Scientist: The target is an Asp/Glu/hydantoin racemase from Pseudomonas, possibly just one domain of it.

Target sequence: MLGIGEAAMHAASMLSVRYSILTSLPRSIHIIERNIHSYGLQRRCANIHAADIPVLELERDPAHYLRLRALGLQILRDDRSECLVMGCAGMSQWAQRLQEDLGVPVVDGVQVALKWVESLVQLRLGSSKSLSYAWPLGKVV

Starting minibinder: SSPLRYFLSLVRRLRRFLKRNVSGPEAERIIAELKESERRIERMIERYARDPDADPEIEEELEEEGERFPSNMARTVANNN

Co-folded model of the target and the binder:
């Protein structure tokens, strides 16, 4: 199963020994915490942070990006992390710029998940129908 | 707004990819759900253009769409077999 959060965390685990998650709003933290534990991917996650900057405000004021970048640097230093994961879809467009500015991988979970889905479909790979997704013929859907 | 249009483009990309590469009744259901997601995002774009003060509500709606989109990607993989 390839959720945005799950895909991003798998990619980050492949790229680093330790990663941190940065999301936009504080109320998302508990949701991300619940999800990471259900995936079993918490071991390499050092911490989950919120910028407390709505993503639409990031676009309106360049100073908000500078604050996000400064926070990213501080997170990597404090957590001793080698990779940053974007915790919400609204931040996906900033991942590449942050990666260039921070000097570590910054994982855009939306793009990673999309590329993995496209690759699996093109390789003709899908979820097994015999166990976890099996039910009377075609009910996995 | 750029974040909304960026996310809309990714939802559209998945829908178009499905139409070209996967078939069957569940693929059709996922495609329909992606179309509904696109409509919701398009309405967010229109609301933000008319009333930027609606930003906090639109931010929450975008997060909800961000949670819905991974489910559709996972179902795409499940349906590929």
């Amino acid at each position: 199963m390839l959720g945005i959060g799950e895909a991003a965390m798998h990619a980050a685990s492949m790229l680093s020994v330790r990663y941190s998650i940065l999301t936009s709003l504080p109320r998302s933290i508990h949701i991300i915490e619940r999800n990471i534990h259900s995936y079993g991917l918490q071991r390499r996650c050092a911490n989950i942070h919120a910028a407390d900057i709505p993503v639409l405000e990031l676009e309106r004021d360049p100073a908000h990006y500078l604050r996000l970048r400064a926070l990213g640097l501080q997170i990597l230093r404090d957590d001793r992390s080698e990779c940053l994961v974007m915790g919400c879809a609204g931040m996906s467009q900033w991942a590449q710029r942050l990666q260039e500015d921070l000097g570590v991988p910054v994982v855009d979970g939306v793009q990673v998940a999309l590329k993995w889905v496209e690759s699996l479909v093109q390789l003709r790979l899908g979820s097994s129908k015999s166990l976890s997704y099996a039910w009377p013929l075609g009910k996995v859907v | 707004s750029s974040p909304l249009r960026y996310f809309l483009s990714l939802v559209r990309r998945l829908r178009r990819f499905l139409k070209r590469n996967v078939s069957g009744p569940e693929a059709e259901r996922i495609i329909a759900e992606l179309k509904e997601s696109e409509r919701r995002i398009e309405r967010m774009i229109e609301r933000y253009a008319r009333d930027p003060d609606a930003d906090p509500e639109i931010e929450e709606e975008l997060e909800e769409e961000g949670e819905r989109f991974p489910s559709n990607m996972a179902r795409t993989v499940a349906n590929n077999n």

Colleague: All structures and binding effects here are computed predictions, not laboratory measurements.

Scientist: What does E60T+G66A do? In binder helix 3, E60 forms a salt bridge with target R27, while G66 grazes target I4 and A89.

Colleague: Computed binding holds steady, so we keep the starting design. T60 hydrogen-bonds to R27, perhaps standing in for the salt bridge, and A66 remains at the fringe.

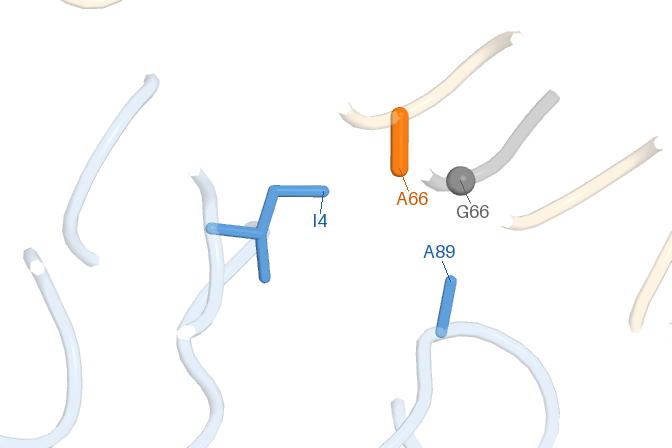
G66A near target I4 and A89, with old side chains gray, new ones orange and target residues blue. Each close-up shows one of several predicted models, with close polar atoms joined by dashes; only those that persist from model to model count as bonds in the text.

Scientist: And V22I+E26F? The binder's loop residue V22 brushes target V121; E26, in helix 2, has no lasting contact.

Colleague: It ranks about the same and is set aside. I22 rests against V121 and F26 finds no partner. The binder shifts and loses contacts near its C-terminus, possibly offsetting any gain.

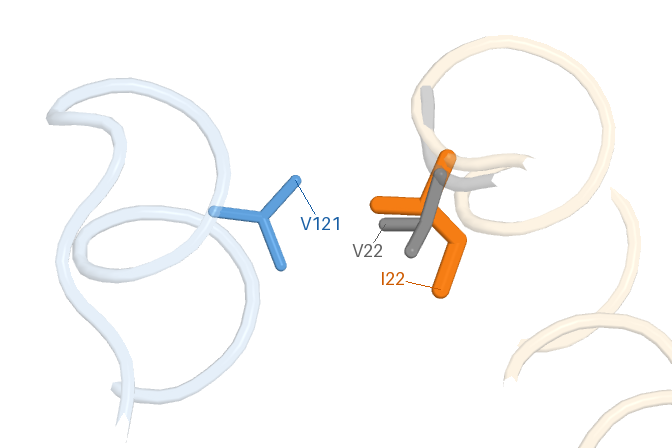
V22I beside target V121.

Scientist: How about R29N+D55E+E59D? Binder R29 has no steady partner. In helix 3, D55 touches target L56 and pairs with R60 near the like-charged E57. Binder E59 lies against target P54, V55 and L56, hydrogen-bonding to the backbone of the latter pair.

Colleague: The mutations are predicted to be harmless, but aren't kept. N29 stays unengaged, E55 meets P54 and L56 without the salt bridge, and the shorter D59 hardly reaches the target. The contacts don't explain why those losses are tolerated.

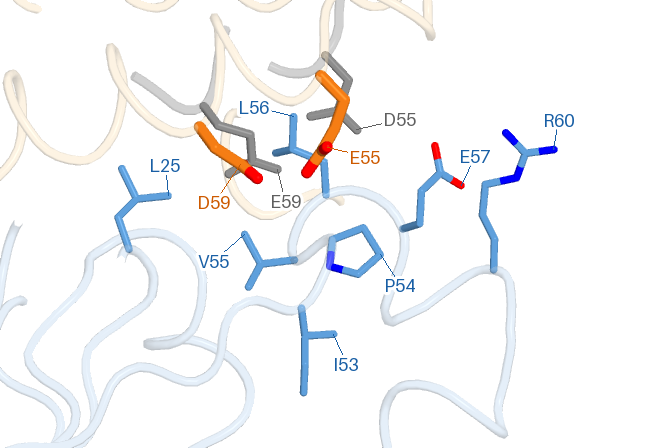
D55E and E59D near target P54, V55, L56, E57 and R60.

Scientist: What about F69E+T76K? Both sit in binder helix 3, F69 against target I4 and V110, T76 against target V117.

Colleague: The modelled interaction gets weaker, and the pair is rejected. Neither new residue holds a contact, and the binder moves. Charges probably suit this hydrophobic surface poorly, though either mutation could be responsible.

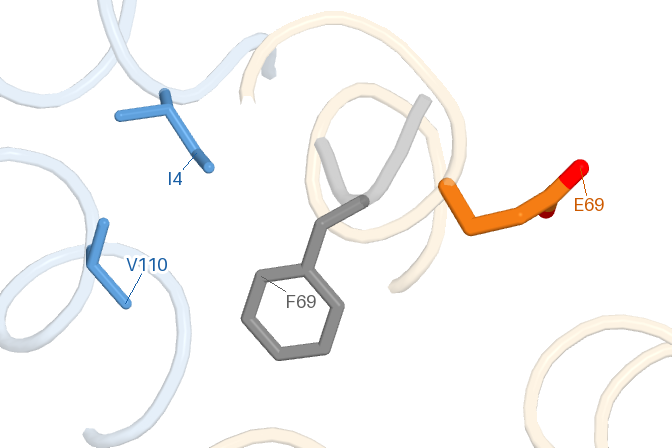
F69E with target I4 and V110.

Scientist: Suppose we take F69L+N80S, replacing that same ring? N80, in the binder's tail, touches target V121 and hydrogen-bonds to the L125 backbone.

Colleague: Computed binding hardly moves, so the starting design stays. L69 only skims V110, and S80 lets go. The ring therefore looks dispensable, suggesting the previous candidate suffered from added charge or from losing T76.

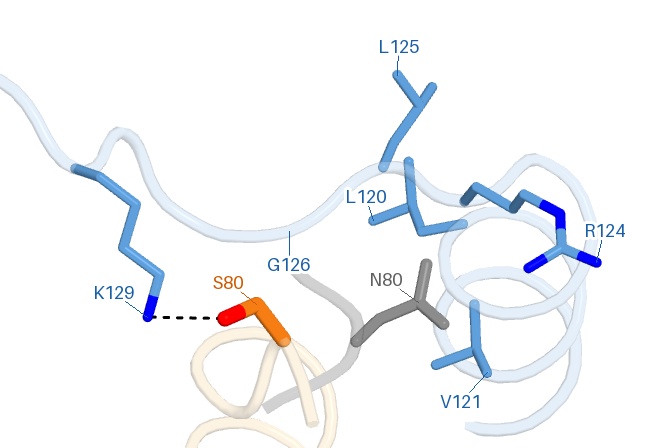
N80S near target V121 and L125.

Scientist: What happens with P3A+N79A? P3, opening binder helix 1, leans on target L56, E59 and Q93. The tail's N79 has no steady contact.

Colleague: This candidate ranks higher and becomes the best design so far. A3's backbone hydrogen-bonds to target E59, as does binder S1, while A79 stays free. Proline lacks a backbone NH, so alanine plausibly supplies a donor for that carboxylate, although N79A may contribute too.

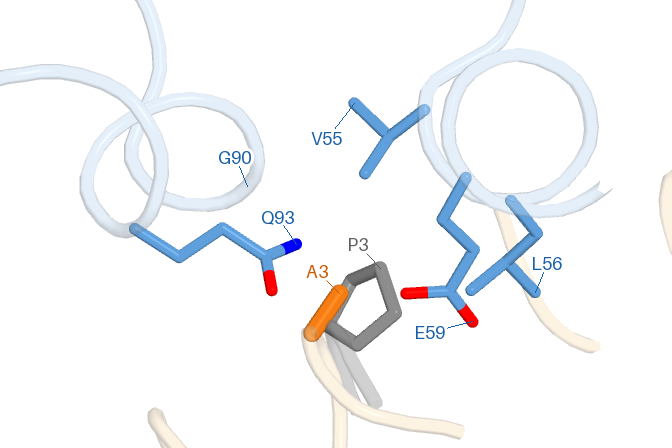
P3A near target L56, E59 and Q93.

Scientist: Building on that, S2A+Y48S+P70A? Binder S2's backbone bonds to target E59. Y48, in helix 2, touches target L56 and bonds to its backbone, and P70, in helix 3, meets target I4.

Colleague: Computed binding goes up, and all three carry forward. A2 and A70 preserve those contacts, S48 hydrogen-bonds to target R60, and binder P52 settles against R60 too. Removing proline may regularize helix 3, but no mutation can be credited alone.

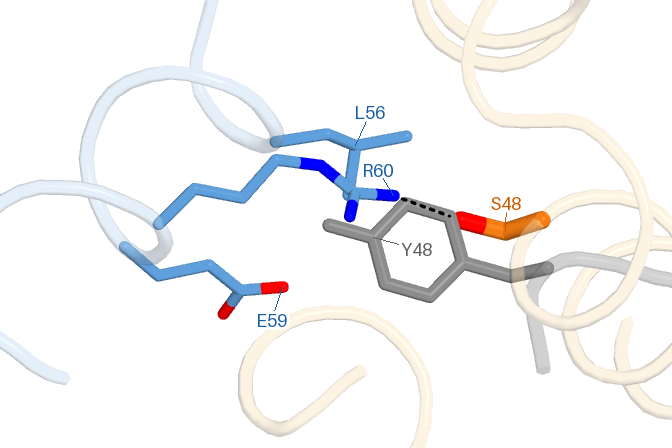
Y48S near target L56, E59 and R60.

Scientist: And E59A+G66E? Binder E59 touches target P54 and V55 and bonds to the V55 and L56 backbone; G66 grazes target I4.

Colleague: It ranks level with the best design so far and isn't adopted. A59 loses the hydrogen bonds, while E66 lies against target A89 and bonds to its backbone. The gain and loss might cancel.

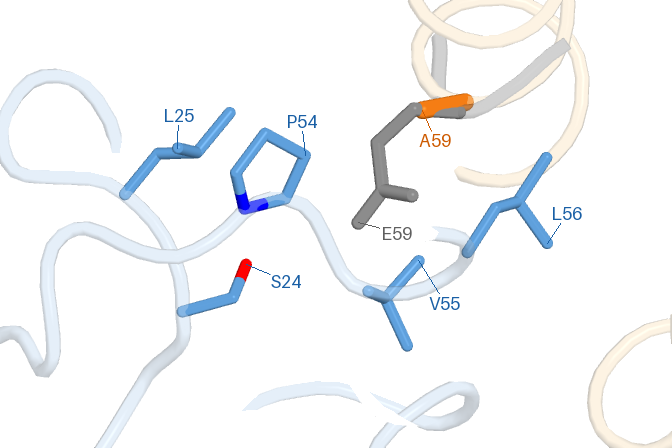
E59A near target P54, V55 and L56.

Scientist: How does S48A+E60M fare? Binder S48 has its hydrogen bond to target R60, and binder E60 now only brushes target R27.

Colleague: The modelled interaction is essentially unchanged, so we drop it. A48 scarcely reaches R60, binder P52 loses hold of it, and M60 has no partner. The serine's bond appears optional.

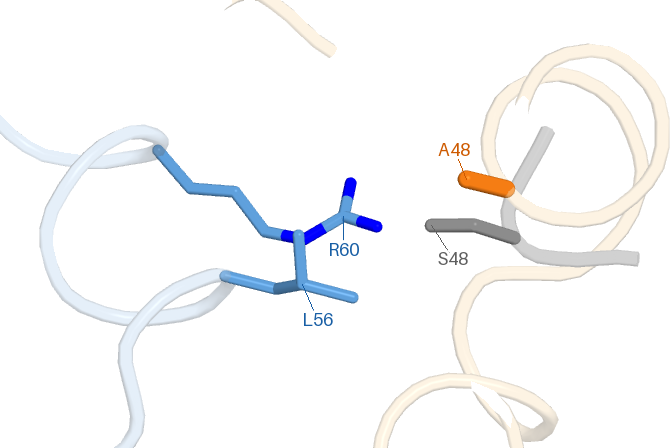
S48A beside target L56 and R60.

Scientist: What of F7H+S48N? F7, in binder helix 1, rests on target A89, and S48 again starts out bonded to target R60.

Colleague: The pair is predicted to be neutral and isn't retained. H7 makes only glancing contact with A89, as N48 does with target L56 and R60. Why the looser packing costs nothing apparent is unclear.

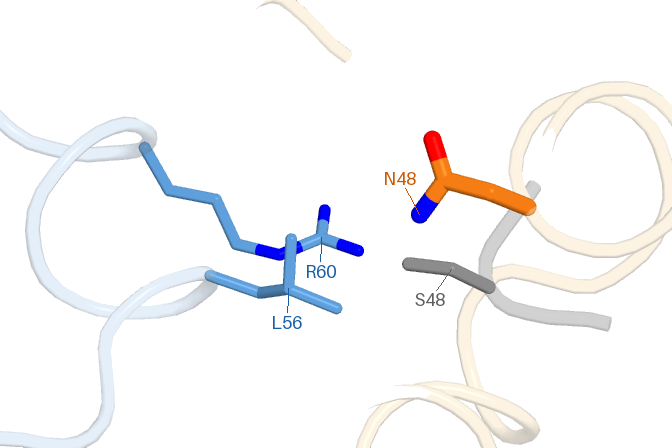
S48N next to target L56 and R60.

Scientist: And L62F+G66E? In binder helix 3, L62 just reaches target G90, and G66 grazes target I4.

Colleague: The modelled interaction gets stronger, making this the best design so far. F62 and binder A3 sit against G90, while E66 touches target A89 and hydrogen-bonds to the A89 and G90 backbone. Glycine leaves backbone exposed, which probably suits both a flat ring and a carboxylate. G66E brought no gain alongside E59A, so it may need F62 or the binder's E59, or F62 may supply the benefit.

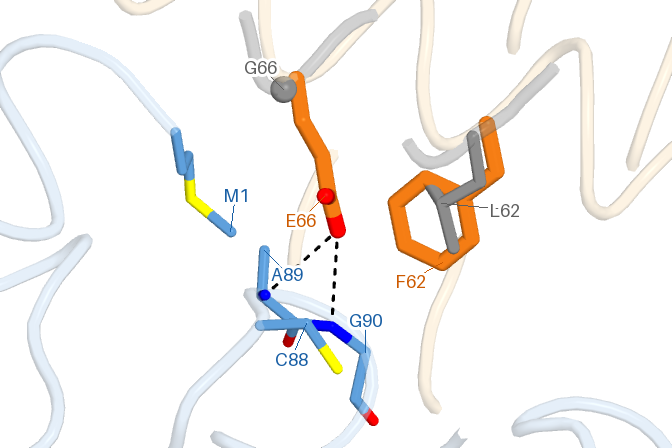
L62F and G66E near target C88, A89 and G90.

Scientist: From there, D53G+M73L? Both are in binder helix 3. D53 has no lasting contact, while M73 meets target I4, A113, L114 and V117.

Colleague: Computed binding stays level, and neither is kept. G53 remains unengaged; L73 loses I4 but holds the rest, so leucine seems adequate for this hydrophobic patch.

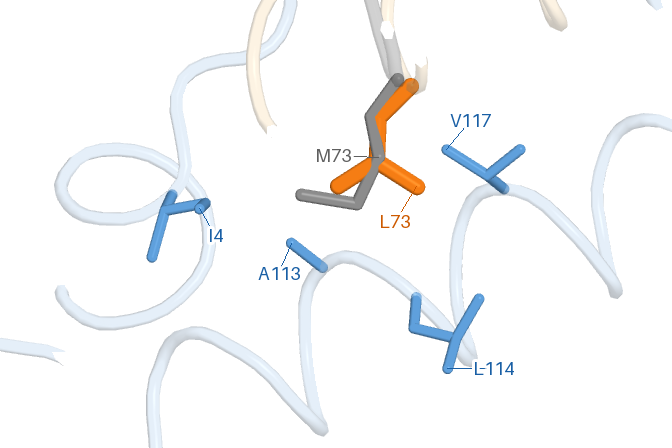
M73L among target I4, A113, L114 and V117.

Scientist: What about E63D+N81A? E63, in binder helix 3, forms a salt bridge with target R27, and the terminal N81 brushes target S128.

Colleague: There is no appreciable change in rank, so we leave it. D63 keeps the bridge, suggesting either acid serves. A81 has no steady contact, and binder E66 loses its bond to target G90.

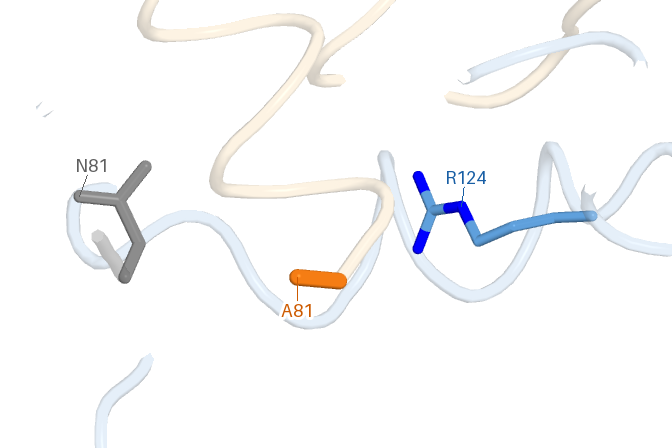
N81A near target R124, with the old binder laid onto the new pose.

Scientist: And V22M+I41L? Binder V22 skims target V121 from its loop; I41, in helix 2, has no steady partner.

Colleague: This is predicted to be harmless, without earning a place. M22 reaches V121 and L41 stays unengaged. As with isoleucine, extra contact at this edge seems to add little.

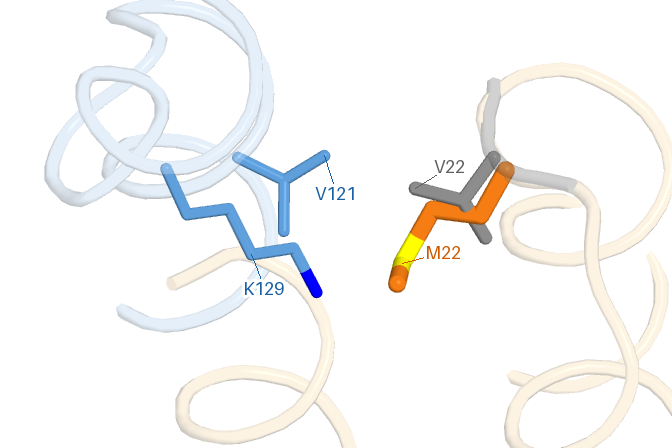
V22M near target V121 and K129.

Scientist: How about L34A+M73L? L34, in binder helix 2, makes no lasting contact, and M73 occupies the target patch of I4, A113, L114 and V117.

Colleague: It ranks much the same and isn't carried forward. A34 finds no partner, L73 again keeps all but I4, and binder F69 picks up target L114. The patch appears to accept either hydrophobic side chain.

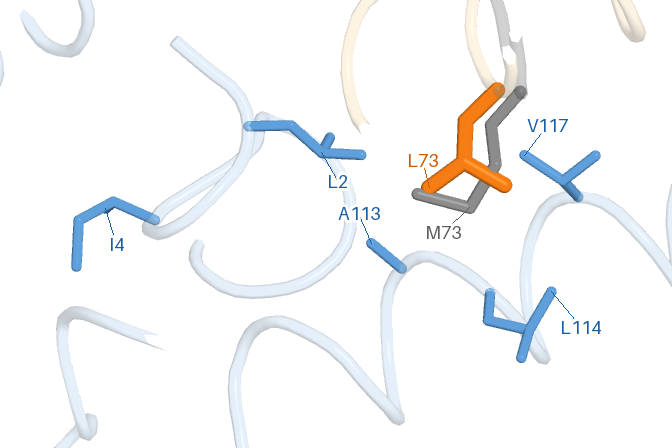
M73L by target I4, A113, L114 and V117.

Scientist: What does A2P+A70P do? Binder A2's backbone bonds to target E59, and A70 lies against target I4.

Colleague: Computed binding goes down, so both alanines stay. P2 touches E59 but cannot donate that hydrogen bond. P70 still meets I4, while binder F7 loses target V110. The missing donor or a strained helix 3 could be responsible.

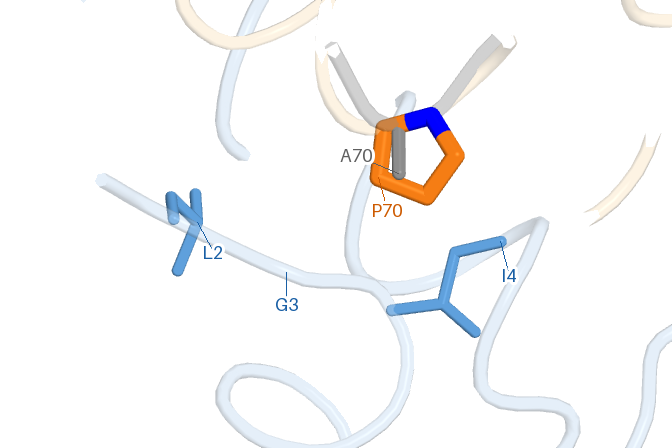
A70P near target L2, G3 and I4.

Scientist: Which design comes out on top?

Colleague: The one combining S2A+P3A+Y48S+L62F+G66E+P70A+N79A. It ranks far higher than the start, with a confidently predicted interface.

Final sequence: SAALRYFLSLVRRLRRFLKRNVSGPEAERIIAELKESERRIERMIERSARDPDADPEIEEEFEEEEERFASNMARTVAANN

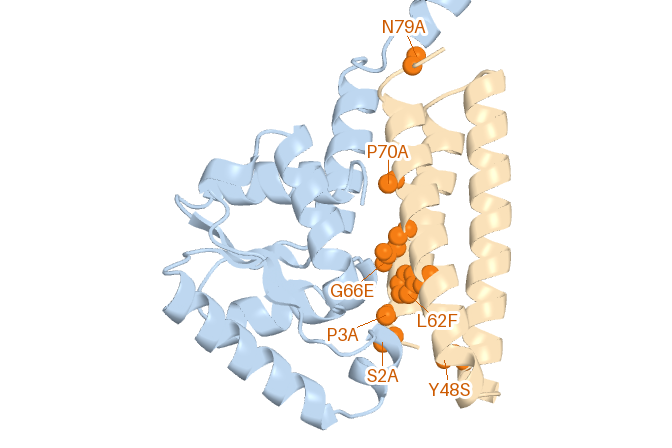
The final complex, with the target pale blue, the binder pale orange and side chains that differ from the start as orange spheres.

Scientist: So what does this target want from a binder?

Colleague: The predictions favor free backbone NH groups at binder positions 2 and 3, facing target E59, and alanine at 70. They also favor an aromatic ring at 62 together with glutamate at 66, against the target's A89 and G90 backbone. These preferences all come from combined mutations.

Hydrophobic binder residues F7, L10, L14, F69, M73 and V77 cover the target surface running from V110 to L120, with leucine tolerated at 69 and 73. Binder L4 and I58 flank target L56, and F17 covers target V121. Binder R13, D55 and an acid at 63 pair with target E118, R60 and R27, respectively. Several of these positions never vary, so only their contacts support them. Binder position 48 accepts serine, alanine or asparagine.

The predictions argue against prolines at binder positions 2, 3 and 70, and against charging 69 and 76 together, where they face the target's hydrophobic surface.